The target is an acyltransferase from a Lentisphaerota bacterium, possibly a single domain of it: MWLLRWMGAGMAWGQKARNLCVQHYVAARLGQKGRGLSIGEGVKLLGPRHIRVGNDVTMAPFVILRAMTAYPWTQPPQTFSPEIVIGDNCFINRFSEISCVRRVVIGANTMIAQNCLIADHNHGYEDPQLSVRAQPLTAEGEVHIGADSWIGANCTIAGNVRVGRHCVIAAHSVVIHDIPDYSVAAGSPAKIIRQYDPADGVWRKMV

The starting binder is a nanobody, numbered sequentially along its chain: EVQLVESGGGLVQAGGSLRLSCVASGIIIEDDFMAWYRQPPGNERDWVATILEDVTNSADSVKGRFTVSRDNAKNTLYLQMNSLEPEDTATYYCWDKEDNIWGQGTLVTVSS

In silico complex, binder last:
Amino acid sequence: MWLLRWMGAGMAWGQKARNLCVQHYVAARLGQKGRGLSIGEGVKLLGPRHIRVGNDVTMAPFVILRAMTAYPWTQPPQTFSPEIVIGDNCFINRFSEISCVRRVVIGANTMIAQNCLIADHNHGYEDPQLSVRAQPLTAEGEVHIGADSWIGANCTIAGNVRVGRHCVIAAHSVVIHDIPDYSVAAGSPAKIIRQYDPADGVWRKMV
Amino acid sequence: EVQLVESGGGLVQAGGSLRLSCVASGIIIEDDFMAWYRQPPGNERDWVATILEDVTNSADSVKGRFTVSRDNAKNTLYLQMNSLEPEDTATYYCWDKEDNIWGQGTLVTVSS
């Protein structure tokens, strides 16, 4: 038993050293980075020159930031000028993905829990004579997630969506409509279930 | 400096095959949107094939005959051209969209 643990520790050390080298390379490719950036193992950046990251940002293991410059399945391929902006003190947890063809902005101090998908586009479907894959992506929208927010685990935020500041999106929600500042939303599709009333200083139940 | 250099063109009989290479220097092309274009004599550049990550696509006129691939270890883009036709005669260019860099081109002539 101890030999297997010793061999496991040696393999973990070698993996840790290789991961540190890869993390340095990954960070160096960003279009802009602040100080205090923490990048977990297996983080992938696609289109990194289009990604800007503030100070003290953490990307947990296996996070994917995808700034897509093209959608290759159309004739000819659709092309984009994407931009991903992540504010100071954000934490993006394990296995979450941002997939961007135009613009995704994450405000400061926002937590994105594990297994989330944030995408500023959808597949086109309106031509019944073409496969959905062969139709252009919608590229008209943007996703903005306000500062001081918490996006619960296994959420999808997709399309042209603004989530306001100080919002909580409950786990397993699908957000396809705007969420005002100081709101709690849940469901698939997500609906506002609580909202702060500054006049009374309370959170009101909306559902 | 940053450049793309195509090679592998030449004269080939109809029905033959060629493999074009595009070697990049000064940039790393891994995961970039890369494309092959061709310019027939007296005409504008036409799109031929693209690769983004591991996903490829090609123009209908060459689909099934041309295959694009990338070797990241060699920082090289390839175009395998099979079943060549006289209409495939053109100067072939590689393009990296991310840096908007074109190669100098390599001439392919397909004789009947």

All structures and binding outcomes here are computational predictions, and none has been measured.

Note re p.Leu52Tyr: predicted affinity for the target improves. In the binder's CDR2, Leu52 packs only against target Ala70. Tyrosine also reaches target Leu46 and Pro72 and hydrogen-bonds to both the backbone and side chain of Thr69. A ring with a polar tip seems to suit this partly nonpolar patch, and the mutation is kept.

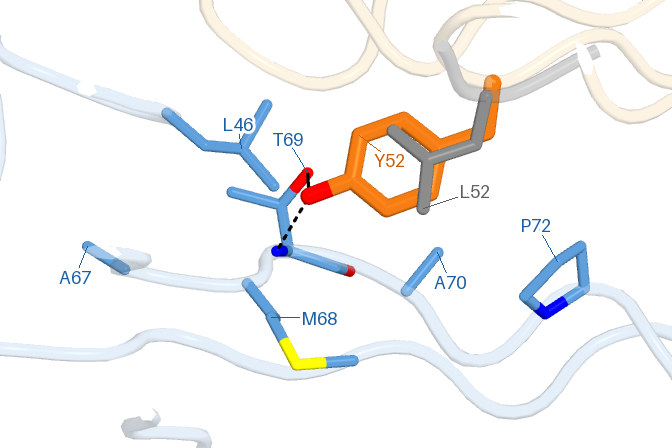
Position 52 in p.Leu52Tyr near target Leu46, Thr69, Ala70 and Pro72, with the old side chain gray, the new one orange and target residues blue. Only one of the repeated predictions is pictured each time, with dashes for its possible hydrogen bonds; only those that persist from model to model count as bonds in the text.

For the p.Lys97Ala variant, the predicted strength of binding shrinks. CDR3's Lys97 lies against target Thr79 and hydrogen-bonds to the Phe80 backbone, whereas alanine only grazes Thr69. The pose shifts, and although new packing appears elsewhere, binder Tyr52 loses its bonds to target Thr69. The lysine may help hold the binder in register, and it stays.

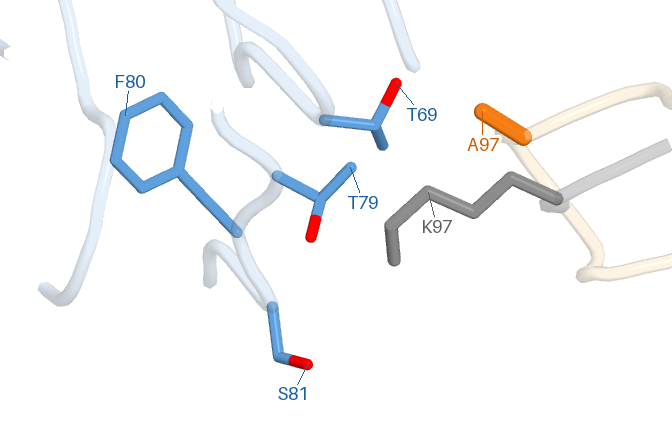
The p.Lys97Ala site with target Thr69, Thr79, Phe80 and Ser81.

With p.Phe33Ile, predicted binding weakens sharply. Phe33 in CDR1 rests on target Ala70, Pro77 and Thr79, and a branched side chain probably cannot cover that surface as a flat ring does. The variant has no reliable pose to confirm this and is dropped.

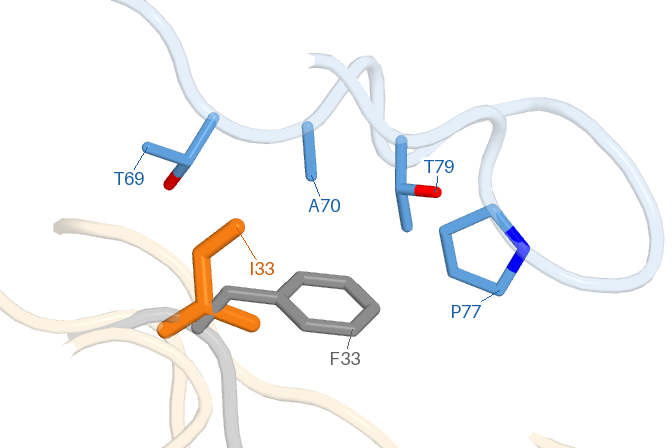
The p.Phe33Ile site with target Ala70, Pro77 and Thr79.

Compared with the best design so far, p.Val55Tyr produces looser predicted binding. Val55 in CDR2 packs against target Pro72 and Trp73. Tyrosine keeps only Trp73, and binder Tyr52 loses a hydrogen bond to target Thr69. The compact valine appears to fit better and remains.

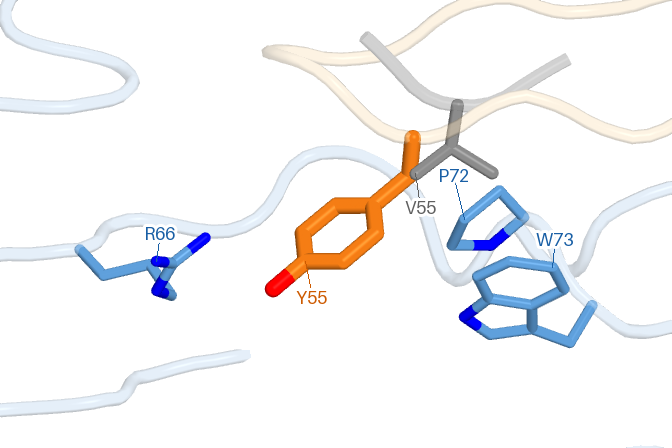
The p.Val55Tyr site with target Arg66, Pro72 and Trp73.

Note re p.Asp32Gly + p.Val55Leu + p.Ser58Met: predicted affinity falls steeply. Beforehand, CDR1's Asp32 brushes target Arg49, Val55 sits on Pro72 and Trp73, and CDR2's Ser58 bonds through its backbone to Gln75. The candidate yields no dependable pose, so the loss cannot be assigned to one mutation. All three are discarded.

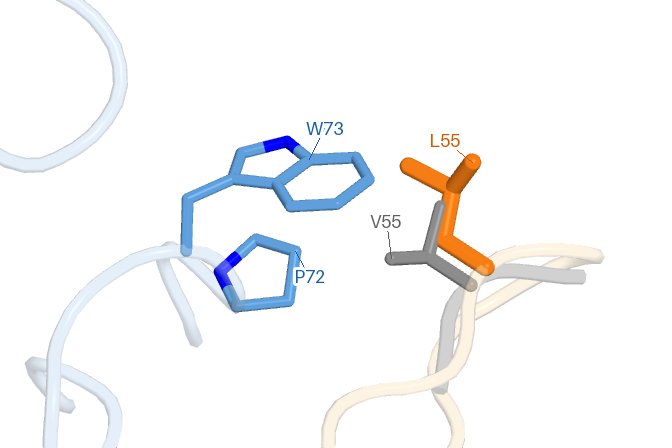
The p.Val55Leu site with target Pro72 and Trp73.

For the p.Tyr52Leu + p.Glu53Gly + p.Lys97Gln variant, the predicted strength of binding shrinks greatly. It removes the tyrosine ring, the salt bridge from CDR2's Glu53 to target Arg66, and the lysine that reaches target Phe80. The losses plausibly add up, but the model cannot place this binder with confidence, and it is set aside.

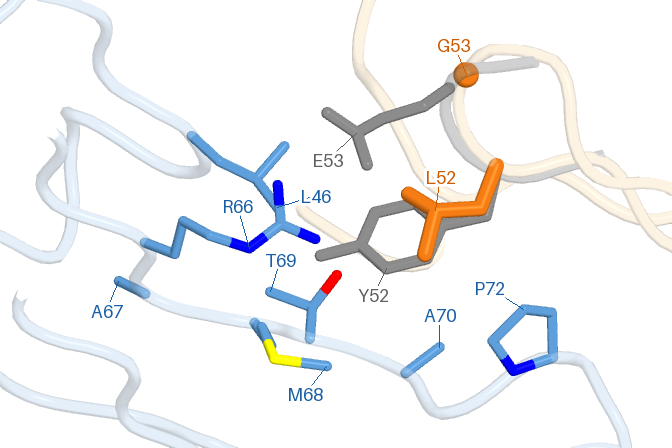
The p.Tyr52Leu and p.Glu53Gly sites, laid onto the earlier design's pose, with target Leu46, Arg66, Thr69, Ala70 and Pro72.

With p.Glu53Trp + p.Asn57Tyr, predicted binding weakens severely. Large aromatics replace both the partner of target Arg66 and CDR2's Asn57, which hydrogen-bonds to the backbone of target Pro72 and Thr74. Lost polar pairing or crowding could be responsible, though no trustworthy pose emerges. Neither mutation is kept.

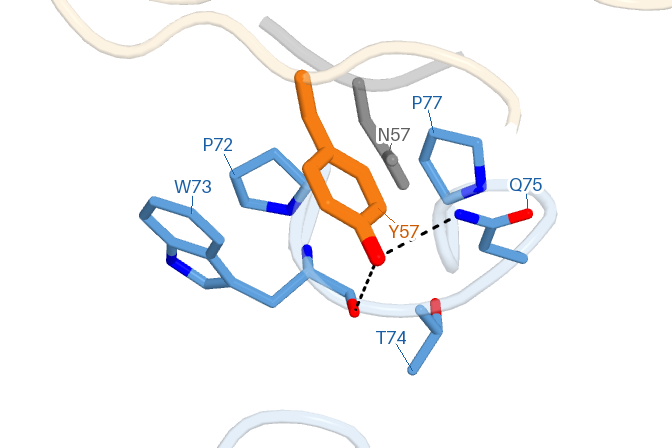
The p.Asn57Tyr site with target Pro72, Trp73 and Thr74.

Against the best design so far, p.Ile27Thr + p.Glu53Asp + p.Glu98Asp produces tighter predicted binding. In CDR1, Thr27 hydrogen-bonds to target Arg49, where isoleucine had no steady contact. Asp53 preserves the contacts with target Leu46 and Arg66. CDR3's Asp98 keeps its bonds to target His50 and Thr69 and gains a salt bridge with Arg49, while binder Tyr52 loses one bond to Thr69. Better pairing with the arginine may explain the gain, but no mutation is isolated. All three carry forward.

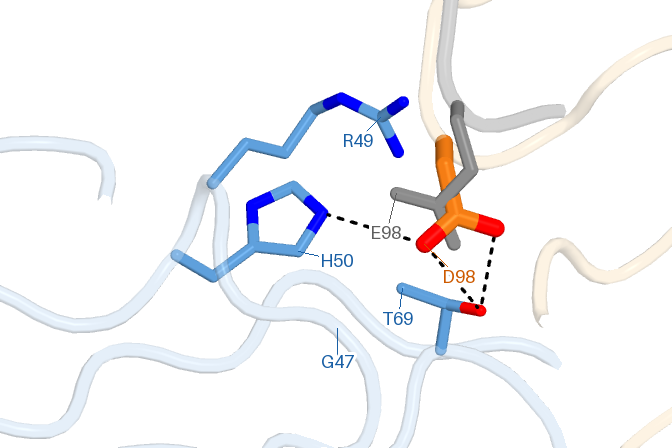
The p.Glu98Asp site with target Arg49, His50 and Thr69.

Note re p.Met34Ile + p.Asp99Asn: predicted affinity improves. Neither residue at CDR1 position 34 steadily touches the target, and CDR3's Asn99 gives up the aspartate's salt bridge with target Arg49. Elsewhere, binder Asp31 gains packing on target Pro48 and Tyr52 regains its bond to Thr69, while binder Thr50 leaves target Pro77. Contacts at the mutated sites do not explain the gain, which may be indirect. Both mutations are kept.

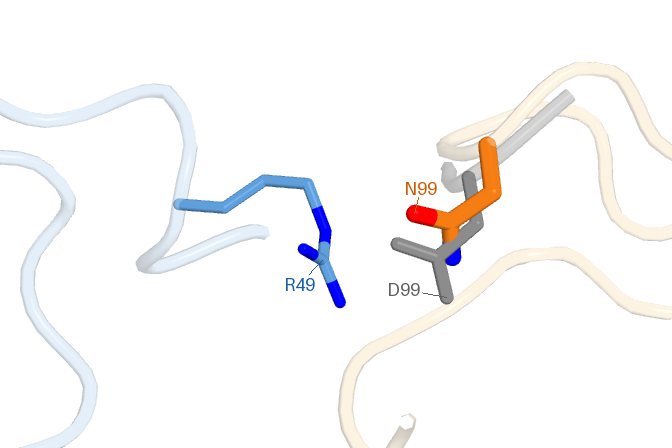
The p.Asp99Asn site with target Arg49.

For the p.Thr27Glu + p.Phe33Leu + p.Asn99Ser variant, the predicted strength of binding drops a long way. Glu27 loses the hydrogen bond to target Arg49 despite its complementary charge, and Ser99 makes no steady contact. Leu33 still touches target Ala70 and Pro77, but binder Tyr52 and Asp98 each lose a bond to target Thr69. Losing the ring may contribute, as with p.Phe33Ile, though the causes cannot be separated. The candidate is dropped.

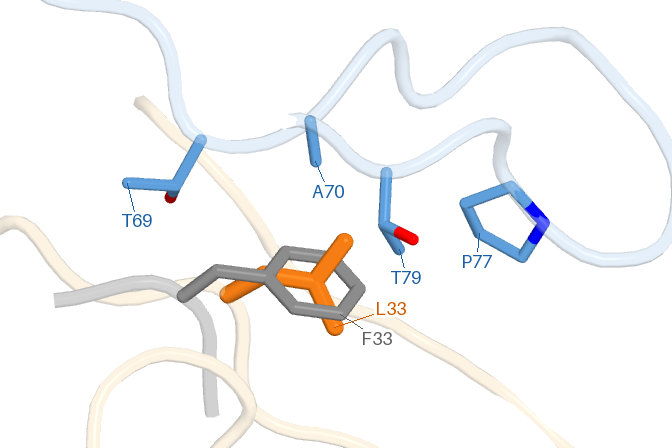
The p.Phe33Leu site with target Thr69, Ala70 and Pro77.

With p.Tyr52Asn, predicted binding weakens greatly. Asparagine only skims target Leu46 and Ala70 and makes neither bond to Thr69, and binder Asn57 loses its bond to target Thr74. Polarity without the ring's reach is apparently insufficient, so tyrosine stays.

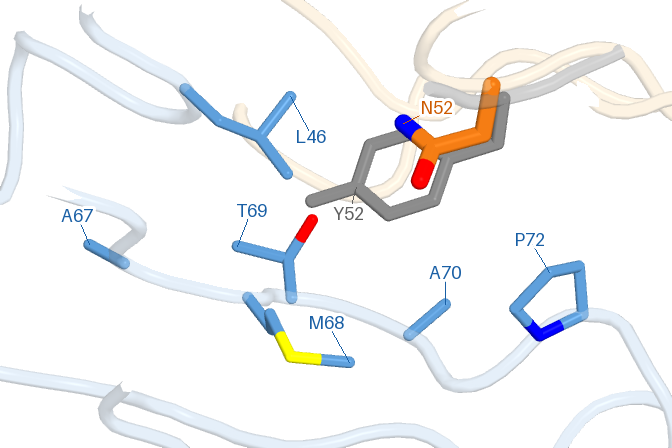
The p.Tyr52Asn site with target Leu46, Thr69, Ala70 and Pro72.

Relative to the best design so far, p.Tyr52Trp produces looser predicted binding. Tryptophan packs on target Leu46, Met68 and Thr69, but gives up Ala70, Pro72 and both hydrogen bonds. Bulk recovers some packing, yet the site seems to favor tyrosine's shape and hydroxyl together. The mutation is not adopted.

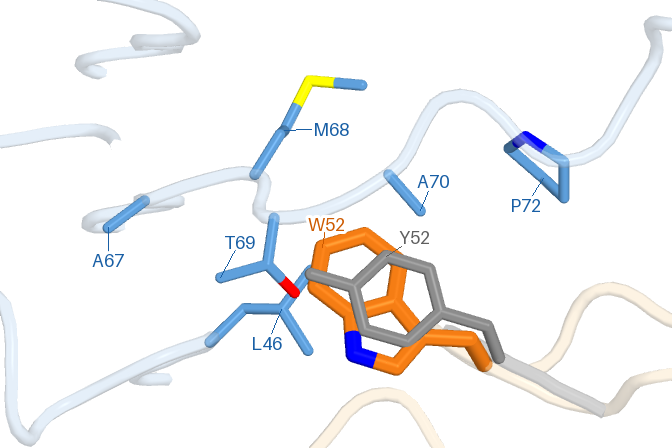
The p.Tyr52Trp site with target Leu46, Met68, Thr69, Ala70 and Pro72.

Note re p.Thr27Gln + p.Asn99Tyr: predicted affinity weakens. Tyr99 stacks against target Arg49 and hydrogen-bonds to it, where asparagine hardly made contact, but Gln27 loses threonine's bond to that arginine. The trade may be unfavorable, although neither mutation is tested alone. Both are discarded.

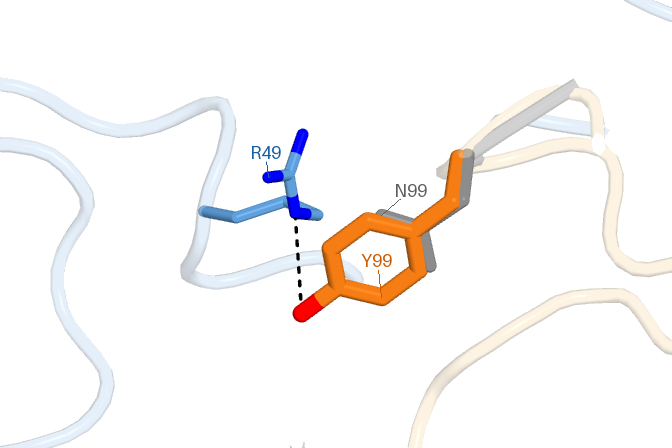
The p.Asn99Tyr site with target Arg49.

For the p.Ala59Thr variant, the predicted strength of binding stays about the same. Both residues at this CDR2 position only brush target Gln75, which suggests a tolerant edge of the interface. Alanine is retained.

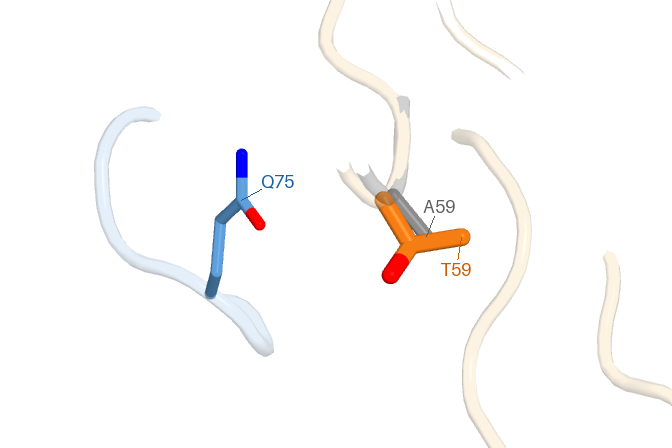
The p.Ala59Thr site with target Gln75.

With p.Val55Gln + p.Asn57Asp, predicted binding weakens. Both new residues pack on target Trp73, but position 55 loses Pro72, and Asp57 makes neither backbone bond to target Pro72 or Thr74. A carboxylate cannot donate hydrogen bonds as an amide does, which may account for that loss. A new salt bridge from binder Asp53 to target Lys44 does not compensate, and the pair is dropped.

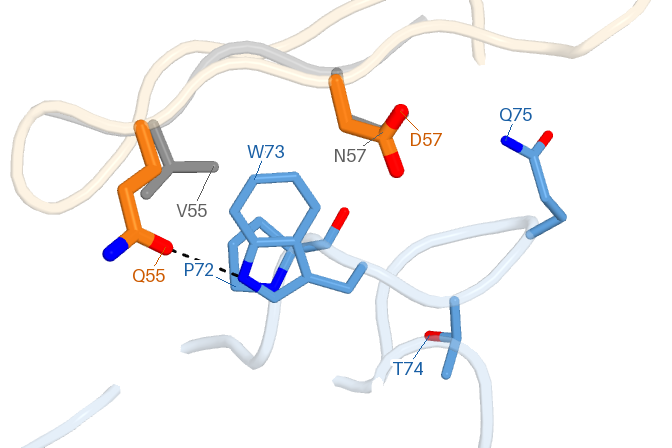
The p.Val55Gln and p.Asn57Asp sites with target Pro72, Trp73 and Thr74.

The best design overall carries p.Ile27Thr + p.Met34Ile + p.Leu52Tyr + p.Glu53Asp + p.Glu98Asp + p.Asp99Asn and is predicted to bind far better than the start, with a confidently modelled interface: EVQLVESGGGLVQAGGSLRLSCVASGTIIEDDFIAWYRQPPGNERDWVATIYDDVTNSADSVKGRFTVSRDNAKNTLYLQMNSLEPEDTATYYCWDKDNNIWGQGTLVTVSS

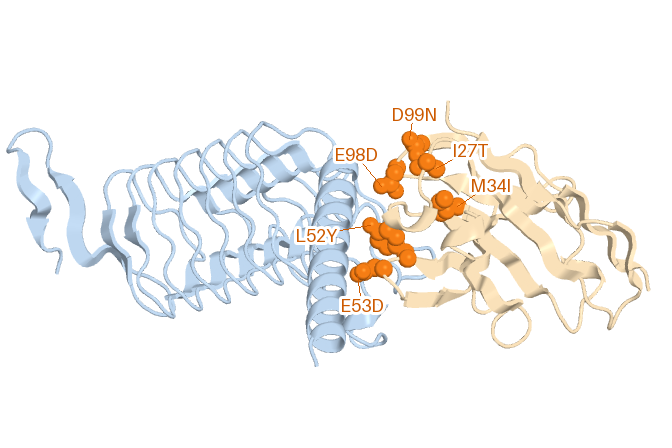
The final complex, with the target pale blue, the binder pale orange and side chains that differ from the start as orange spheres.

The predictions favor a binder that grips the target's proline-rich loop from Thr69 to Ser81. Single mutations support four binder positions: tyrosine at 52 against Leu46, Thr69, Ala70 and Pro72; phenylalanine at 33 on Ala70 and Pro77; compact valine at 55 on Pro72 and Trp73; and lysine at 97 reaching Thr79 to Ser81. Binder Trp47 and Trp95 add untested packing along the same loop.

Evidence from combined mutations is less certain, but favors an amide at binder position 57 for the loop's backbone, an acid at 53 for target Arg66, aspartate at 98 for target His50 and Thr69, and threonine at 27 for target Arg49. In the final model, binder Asp31 and Asp32 supply the salt bridges to target Arg29 and Arg49, and position 99 needs no charge. The predictions argue against replacing the rings at 33 and 52, shortening Lys97, or putting bulkier side chains at 27, 55 and 57.